Scientist: A lone cysteine sits on a strand of our target, a VOC family protein from Cyanobacteriota. The target's sequence is MLYTDYATLTLSSPNLARLRQFYRTLLDIAPSFEFPNTYVEFQIGLFRFGIFQPRQEHAGEFAASSGGAMSLCLEVDNLEQAIAAVEAAHSAIAAAPPRPASPIITDFHGREAYAYDPDGNRLILHESGHPATF

The starting design, a 66-residue minibinder, is MRTEERIREVNGNRVRLVIYYDDDGEVEYAQLYIDSLDKRGKRSRVRVQAAAPAVDALILLFEAYS

Predicted starting complex, target first:
């Protein structure tokens, strides 16, 4: 049995400062902890979300993870506004998104779109039709 | 298709894990739902979705909430 105080979900980034500023702008919260050029953490309620920059000699170990099996999903009040907020976060770092946002997908659970951070990590933006079912 | 659901309550906040299995009984993907209050008292709702290769990591994250 593993005994631990808490855990974080951590992204690797070749450009920590850029990704930090993107999420600072998008989430409108300051990092909960940071060590310059090495690690930044955001706390979103109970969820701890970290970003670290690998040393250059280890960068190859992390190169494939950004297109991967895991996505951060953000529940939003208005999907169009959330898509615009992602665009504004890219503008704040003077960059275009590496991949355009998906079309809006609508079903009876709500609406969603895929967006991408500067490193190509997927963000799922979801506007719920039924907030009580979360 | 089969799902497995686990729920933890953490100081009045809710963390919910749902694991989805394909028709062959293999894990297909999972979703971790975190419904909590932030420091301003605002409701924060975060979901993490993991395809099969990452589901074990999501289970470990779920188990870390206490």
């Amino acid at each position: 049995m593993l005994y631990t105080d808490y855990a974080t979900l951590t992204l690797s980034s070749p450009n920590l400062a850029r990704l930090r500023q993107f999420y600072r702008t998008l989430l409108d919260i300051a990092p909960s902890f940071e060590f310059p050029n090495t690690y930044v953490e955001f706390q979103i309620g109970l969820f701890r979300f970290g970003i670290f920059q690998p040393r250059q000699e280890h960068a190859g170990e992390f190169a494939a993870s950004s297109g991967g099996a895991m996505s951060l999903c953000l529940e939003v009040d208005n999907l169009e506004q959330a898509i615009a907020a992602v665009e504004a976060a890219h503008s704040a770092i003077a960059a275009a998104p590496p991949r355009p946002a998906s079309p809006i997908i609508t079903d009876f659970h709500g609406r969603e779109a895929y967006a991408y951070d500067p490193d190509g990590n997927r963000l799922i933006l979801h506007e719920s039709g039924h907030p009580a079912t979360f | 298709m089969r799902t497995e659901e686990r729920i933890r309550e953490v100081n009045g906040n809710r963390v919910r894990l749902v694991i989805y299995y394909d028709d062959d009984g293999e894990v297909e993907y999972a979703q971790l739902y975190i419904d909590s209050l932030d420091k301003r008292g605002k409701r924060s709702r975060v979901r993490v979705q993991a395809a099969a290769p990452a589901v074990d990591a999501l289970i470990l994250l779920f188990e870390a909430y206490s």

How should I read the results of changing it?

Colleague: Every structure and effect on binding here comes from prediction, so treat them as plausible guesses rather than measurements. Each design is compared with the parent, the best one so far, and substitutions are always in the binder.

Scientist: What does I34→L do, on the binder's third strand?

Colleague: The starting design has no reliable placement on the target, so I34 has no known partners. Predicted affinity decreases. The leucine version is also unplaced, leaving no contacts to explain why.

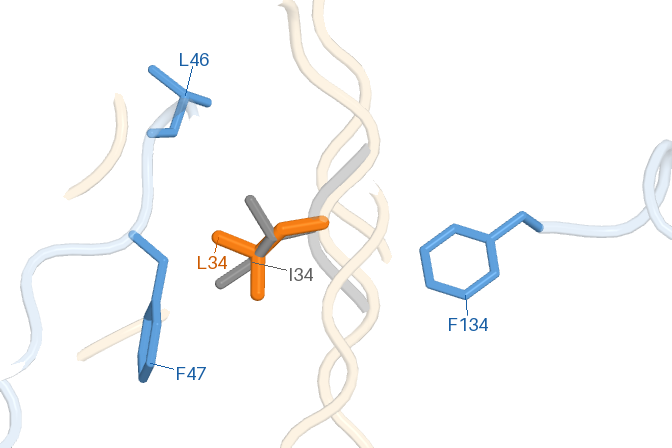
I34→L beside target L46, F47 and F134, with the old side chain gray, the new one orange and target residues blue. Only one of the repeated predictions is pictured each time, with dashes for its possible hydrogen bonds; the text goes by what most predictions agree on, which may be fewer bonds.

Scientist: And R47→Y, on the fourth strand?

Colleague: R47 has no assignable contacts either. Trading its charge for an aromatic ring decreases predicted affinity, and the binder's position stays uncertain.

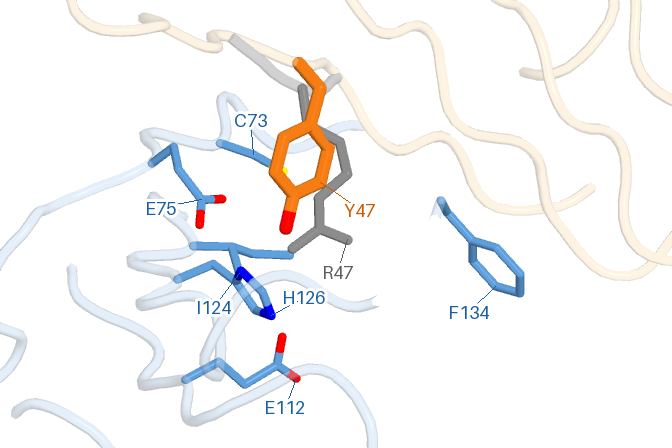
R47→Y with target C73, E75, E112 and I124.

Scientist: Suppose we combine R16→H on the second strand, R47→K, and A54→R and L61→I in the helix?

Colleague: None of the four has a defined partner in the parent. Together they decrease predicted affinity. No convincing complex emerges, and their effects can't be separated.

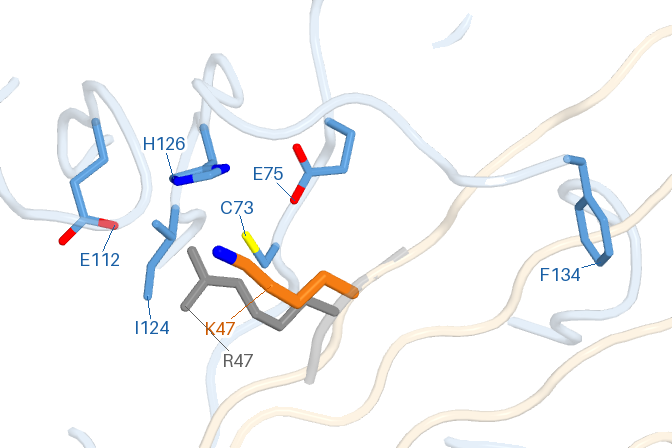
R47→K with target C73, E75, E112 and I124.

Scientist: What about L61→Y alone?

Colleague: L61 likewise has no established contacts. Predicted affinity increases, and this becomes the parent. The binder now docks, with Y61 against target A7, T8, L9 and F47 and hydrogen-bonded to the backbone of target R48. Tyrosine probably suits this spot because its ring covers a nonpolar patch while its hydroxyl can reach a polar backbone group.

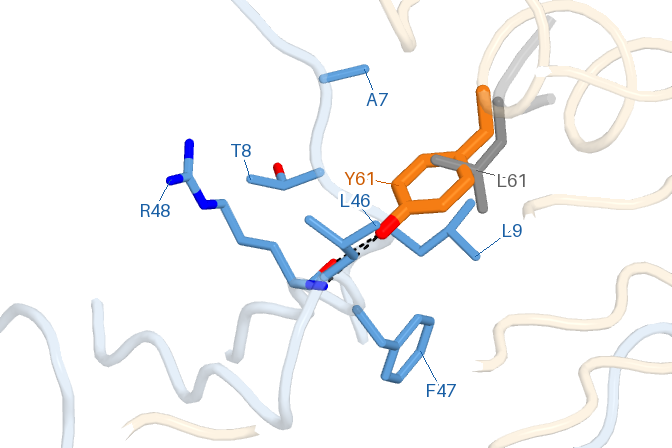
L61→Y with target A7, T8, L9, F47 and R48.

Scientist: What happens with Q49→E on the fourth strand?

Colleague: Q49 makes a backbone-to-backbone hydrogen bond with target S71. Predicted affinity is essentially unchanged, so the parent stays. E49 keeps that bond, as expected for a main-chain interaction. Elsewhere, binder R14 gains contact with target F134, while binder A50 loses target M70.

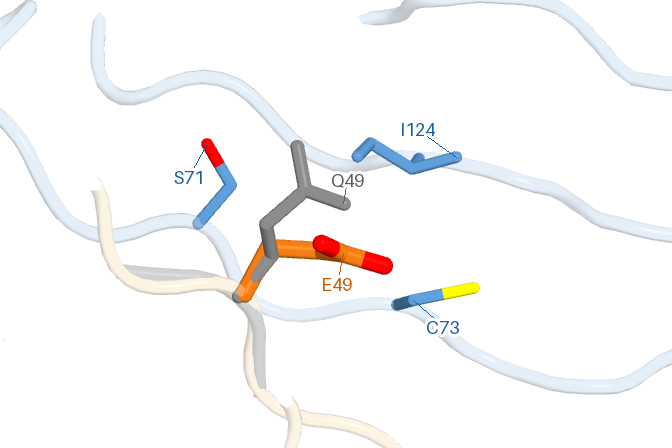
Q49→E with target S71, C73 and I124.

Scientist: How does R16→M fare?

Colleague: In the parent, R16 hydrogen-bonds to the backbone of target T133, near the chain's end. Predicted affinity decreases sharply, and the docking becomes unreliable. Methionine is long and flexible but lacks arginine's hydrogen-bond donors, so it may release that tail.

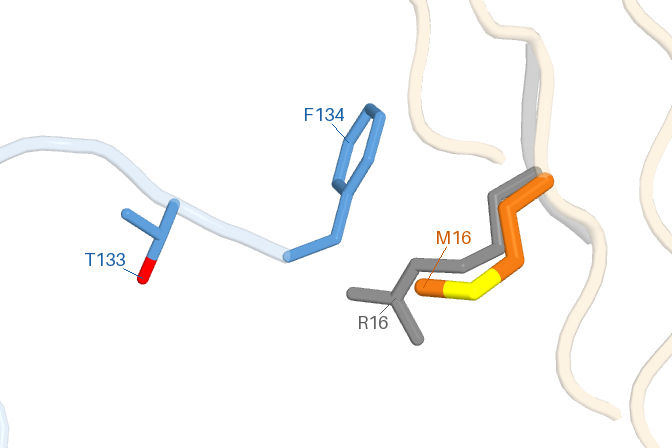
R16→M with target T133 and F134.

Scientist: And a larger side chain on the fourth strand, A50→L?

Colleague: A50 rests against target M70. There is a large decrease in predicted affinity, with no dependable placement left. The space may fit a methyl group but be too tight for leucine.

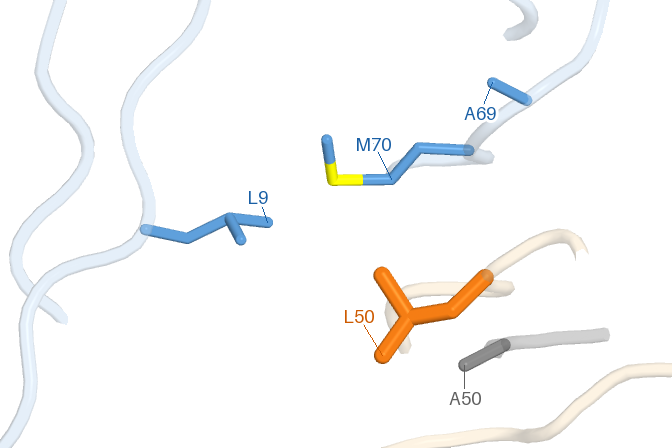
A50→L with target L9, A69 and M70.

Scientist: What if I34→V, Q49→E, A57→E and Y61→M come together?

Colleague: I34 lies against target L46 and F47, Q49 pairs with S71, the helix's A57 grazes M70, and Y61 covers the patch around L9 and F47. Predicted affinity decreases steeply, and the complex is no longer well defined. Losing the tyrosine is a plausible cause, but this design doesn't isolate it.

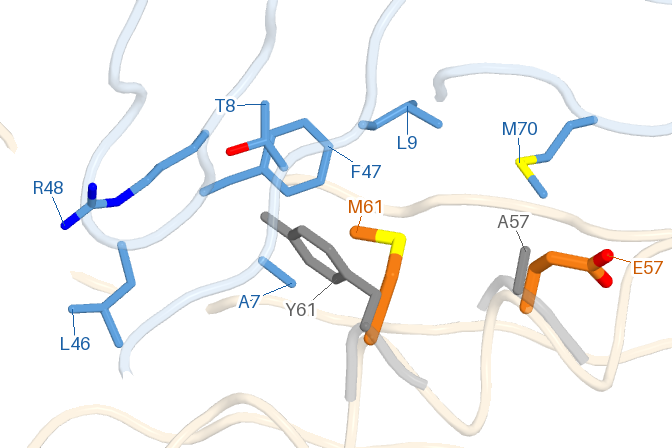
Y61→M and A57→E with target A7, L9, F47, R48 and M70.

Scientist: What does R16→Y give?

Colleague: It replaces the arginine bonded to target T133. Again predicted affinity decreases greatly, and the binder has no settled position. Tyrosine can donate a hydrogen bond, so this parent may depend on arginine's particular reach or charge, which neither replacement reproduces.

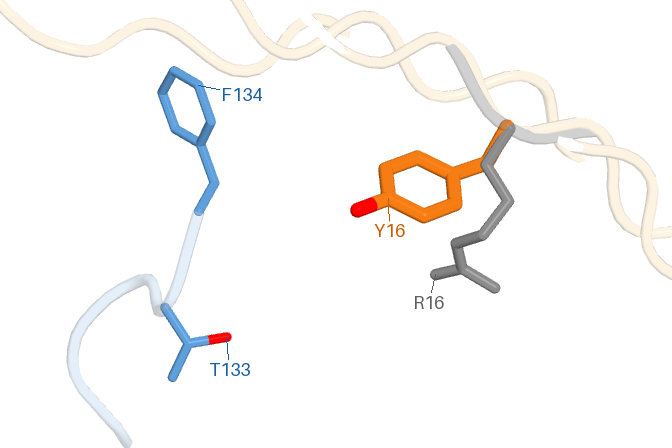
R16→Y with target T133 and F134.

Scientist: How about Y65→L, in the loop after the helix?

Colleague: Y65 leans on target L46 and hydrogen-bonds to its backbone. Predicted affinity holds about steady, and the parent is kept. Leucine only brushes L46, but binder S66 gains a hydrogen bond to the backbone of target D5, which may compensate.

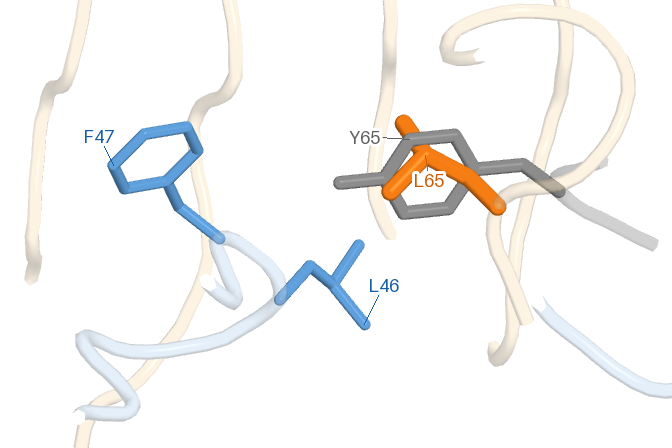
Y65→L with target L46 and F47.

Scientist: Take R45→M, V48→I, A54→G and Y61→M as a group. What follows?

Colleague: On the fourth strand, R45 contacts target E75 and F134 and bonds to the backbone of P131, while V48 meets target L9, F47 and M70. A54 sits on target A69 and M70, and Y61 holds its patch. The decrease in predicted affinity is large, and no trustworthy docking remains. Lost hydrogen bonds, crowding by isoleucine or a helix loosened by glycine could each contribute.

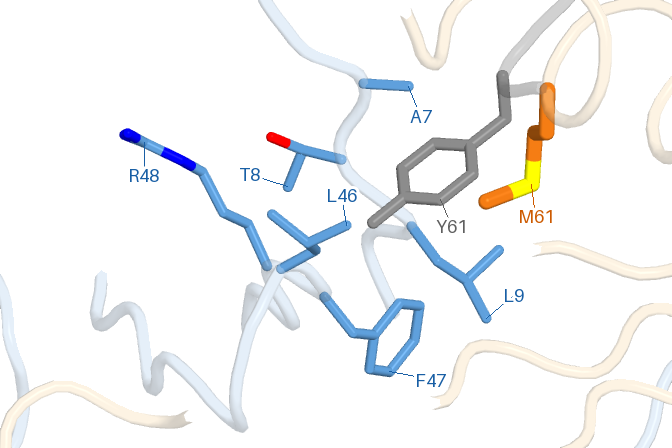
Y61→M with target A7, T8, L9, F47 and R48.

Scientist: And N13→G, I34→V, A57→Q and S66→N?

Colleague: N13, on the second strand, contacts target L46, and I34 contacts L46 and F47. A57 just reaches target M70, while the terminal S66 has no consistent partner. Predicted affinity increases, and all four carry forward into the new parent. V34 keeps both hydrophobic partners, but G13, Q57 and N66 only graze target L46, M70 and D5, respectively. Binder A50 also loses M70. These contacts don't explain the gain, and no single substitution can take credit.

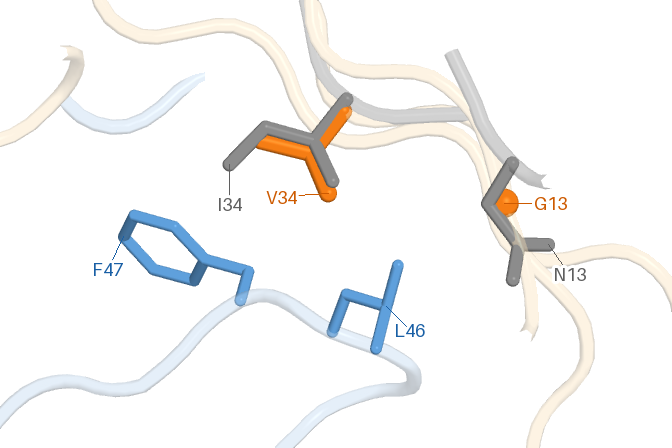
I34→V and N13→G with target L46 and F47.

Scientist: What does Y61→M do by itself in this parent?

Colleague: Y61 still touches target A7, T8, L9 and F47 and bonds to the backbone of R48. Predicted affinity decreases markedly. Methionine retains L9 and F47 but loses the rest. Binder A54 also loses target A69, and binder Y65 loses its bond to L46. Hydrophobicity alone seems insufficient, as with the original leucine, and the tyrosine probably helps seat the whole helix.

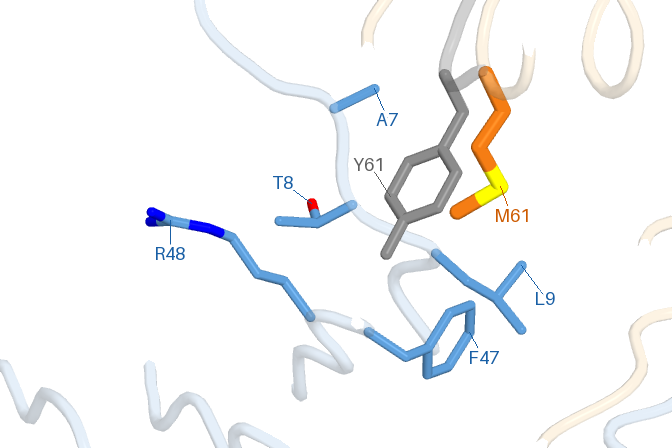
Y61→M with target A7, T8, L9, F47 and R48.

Scientist: What about R14→G, R43→E, R45→N and A54→L?

Colleague: R14 lightly touches target L46 and F134, and R43, on the fourth strand, skims P131 and F134. R45 pairs its backbone with target E75 and lies against E75 and F134, while A54 meets A69 and M70. Together they bring a steep decrease in predicted affinity and leave the placement uncertain. Removing three arginines may weaken attraction to acidic target residues such as E75 and D77, or leucine may crowd the helix contact. We can't tell which.

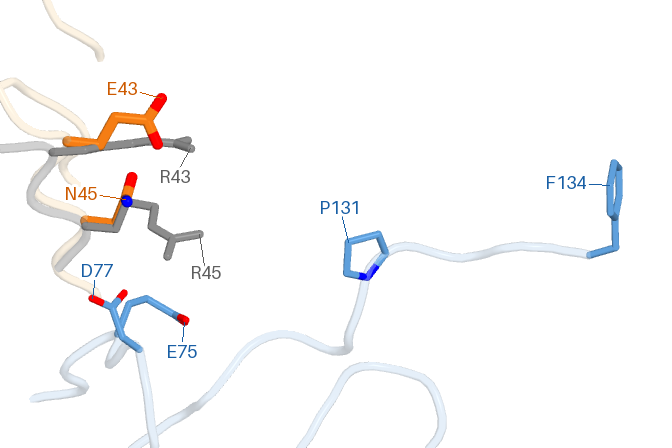
R45→N and R43→E with target E75, D77, P131 and F134.

Scientist: How does Q49→E behave in the present parent?

Colleague: Q49 still pairs with the backbone of target S71. This time predicted affinity increases, and the design becomes the parent. E49 makes the same bond, so the contacts offer no explanation. Since it was neutral earlier, its value may depend on the surrounding sequence.

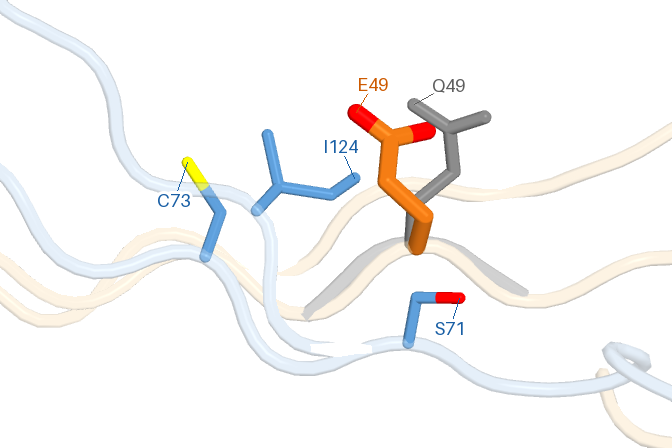
Q49→E with target S71, C73 and I124.

Scientist: And reversing a charge on the third strand, D35→R?

Colleague: D35 lies against target F134. Predicted affinity decreases. Arginine finds no steady partner, and binder V46 loses contact with target L74. The longer, positive side chain may fit poorly among the binder's nearby arginines and disturb the packing.

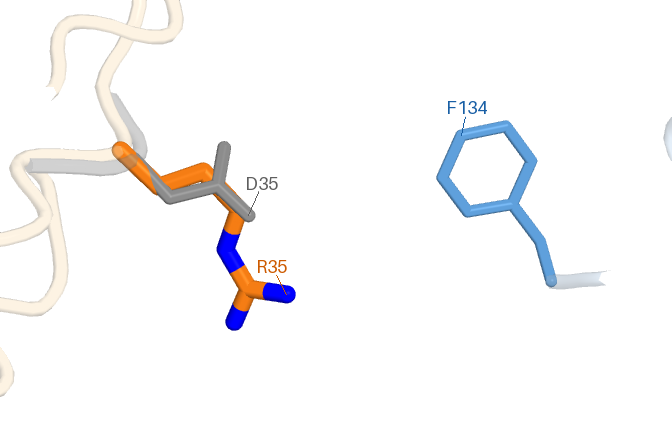
D35→R with target F134.

Scientist: What does Q31→N do, on that same strand?

Colleague: Q31 has no persistent contact with the target. Predicted affinity increases, so the substitution is kept. N31 has no such contact either. An effect within the binder is possible, but the interface doesn't reveal a cause.

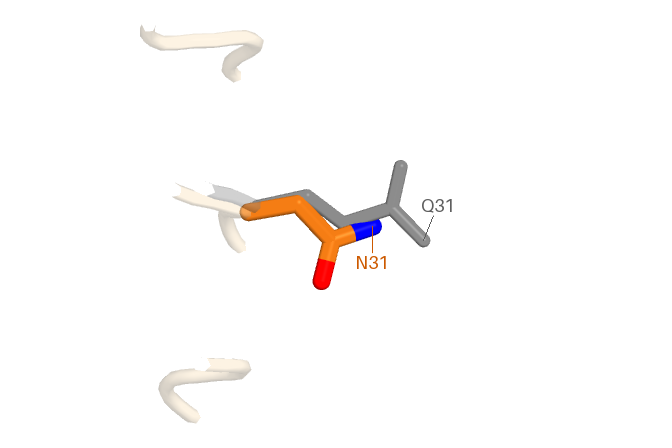
Q31→N, with no target residue close enough to be drawn.

Scientist: Which design is best overall?

Colleague: That one, carrying N13→G, Q31→N, I34→V, Q49→E, A57→Q, L61→Y and S66→N. Its modelled interface is confident, and its predicted affinity is far above the start's. Its sequence is MRTEERIREVNGGRVRLVIYYDDDGEVEYANLYVDSLDKRGKRSRVRVEAAAPAVDQLILYFEAYN

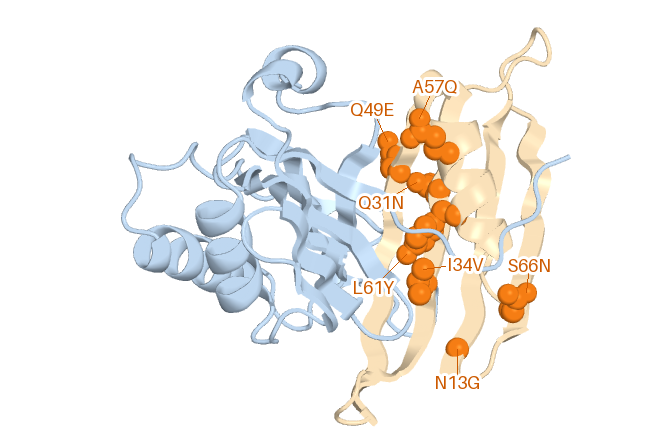
The final complex, with the target pale blue, the binder pale orange and side chains that differ from the start as orange spheres.

Scientist: So what does this target want from a binder?

Colleague: The predictions favor a strand that pairs with the target's own. Binder R45, R47, E49 and A51 make backbone hydrogen bonds with target E75, the cysteine C73, S71 and A69, respectively. Alongside, compact hydrophobic side chains at binder V34, V46 and V48 surround target F47 and reach L9, L46, M70, L72 and L74.

From the helix, the clearest preference is tyrosine at 61, covering target A7, T8, L9 and F47 and bonding to the backbone of R48. Binder A54 and A64 add close contacts, while S36 and Y65 bond to the backbone of target L46, though leucine is tolerated at 65. At the rim, binder Y33, D35 and R45 meet target F134, and binder R40 and K42 form salt bridges with target D28 and D77. These last preferences are suggested mostly by the modelled structure rather than by single substitutions.

The predictions argue against leucine or methionine at binder position 61, leucine's bulk at 50 and arginine at 35. They also disfavor replacing binder R16 with methionine or tyrosine, although its bond to the target's tail is not among the final contacts.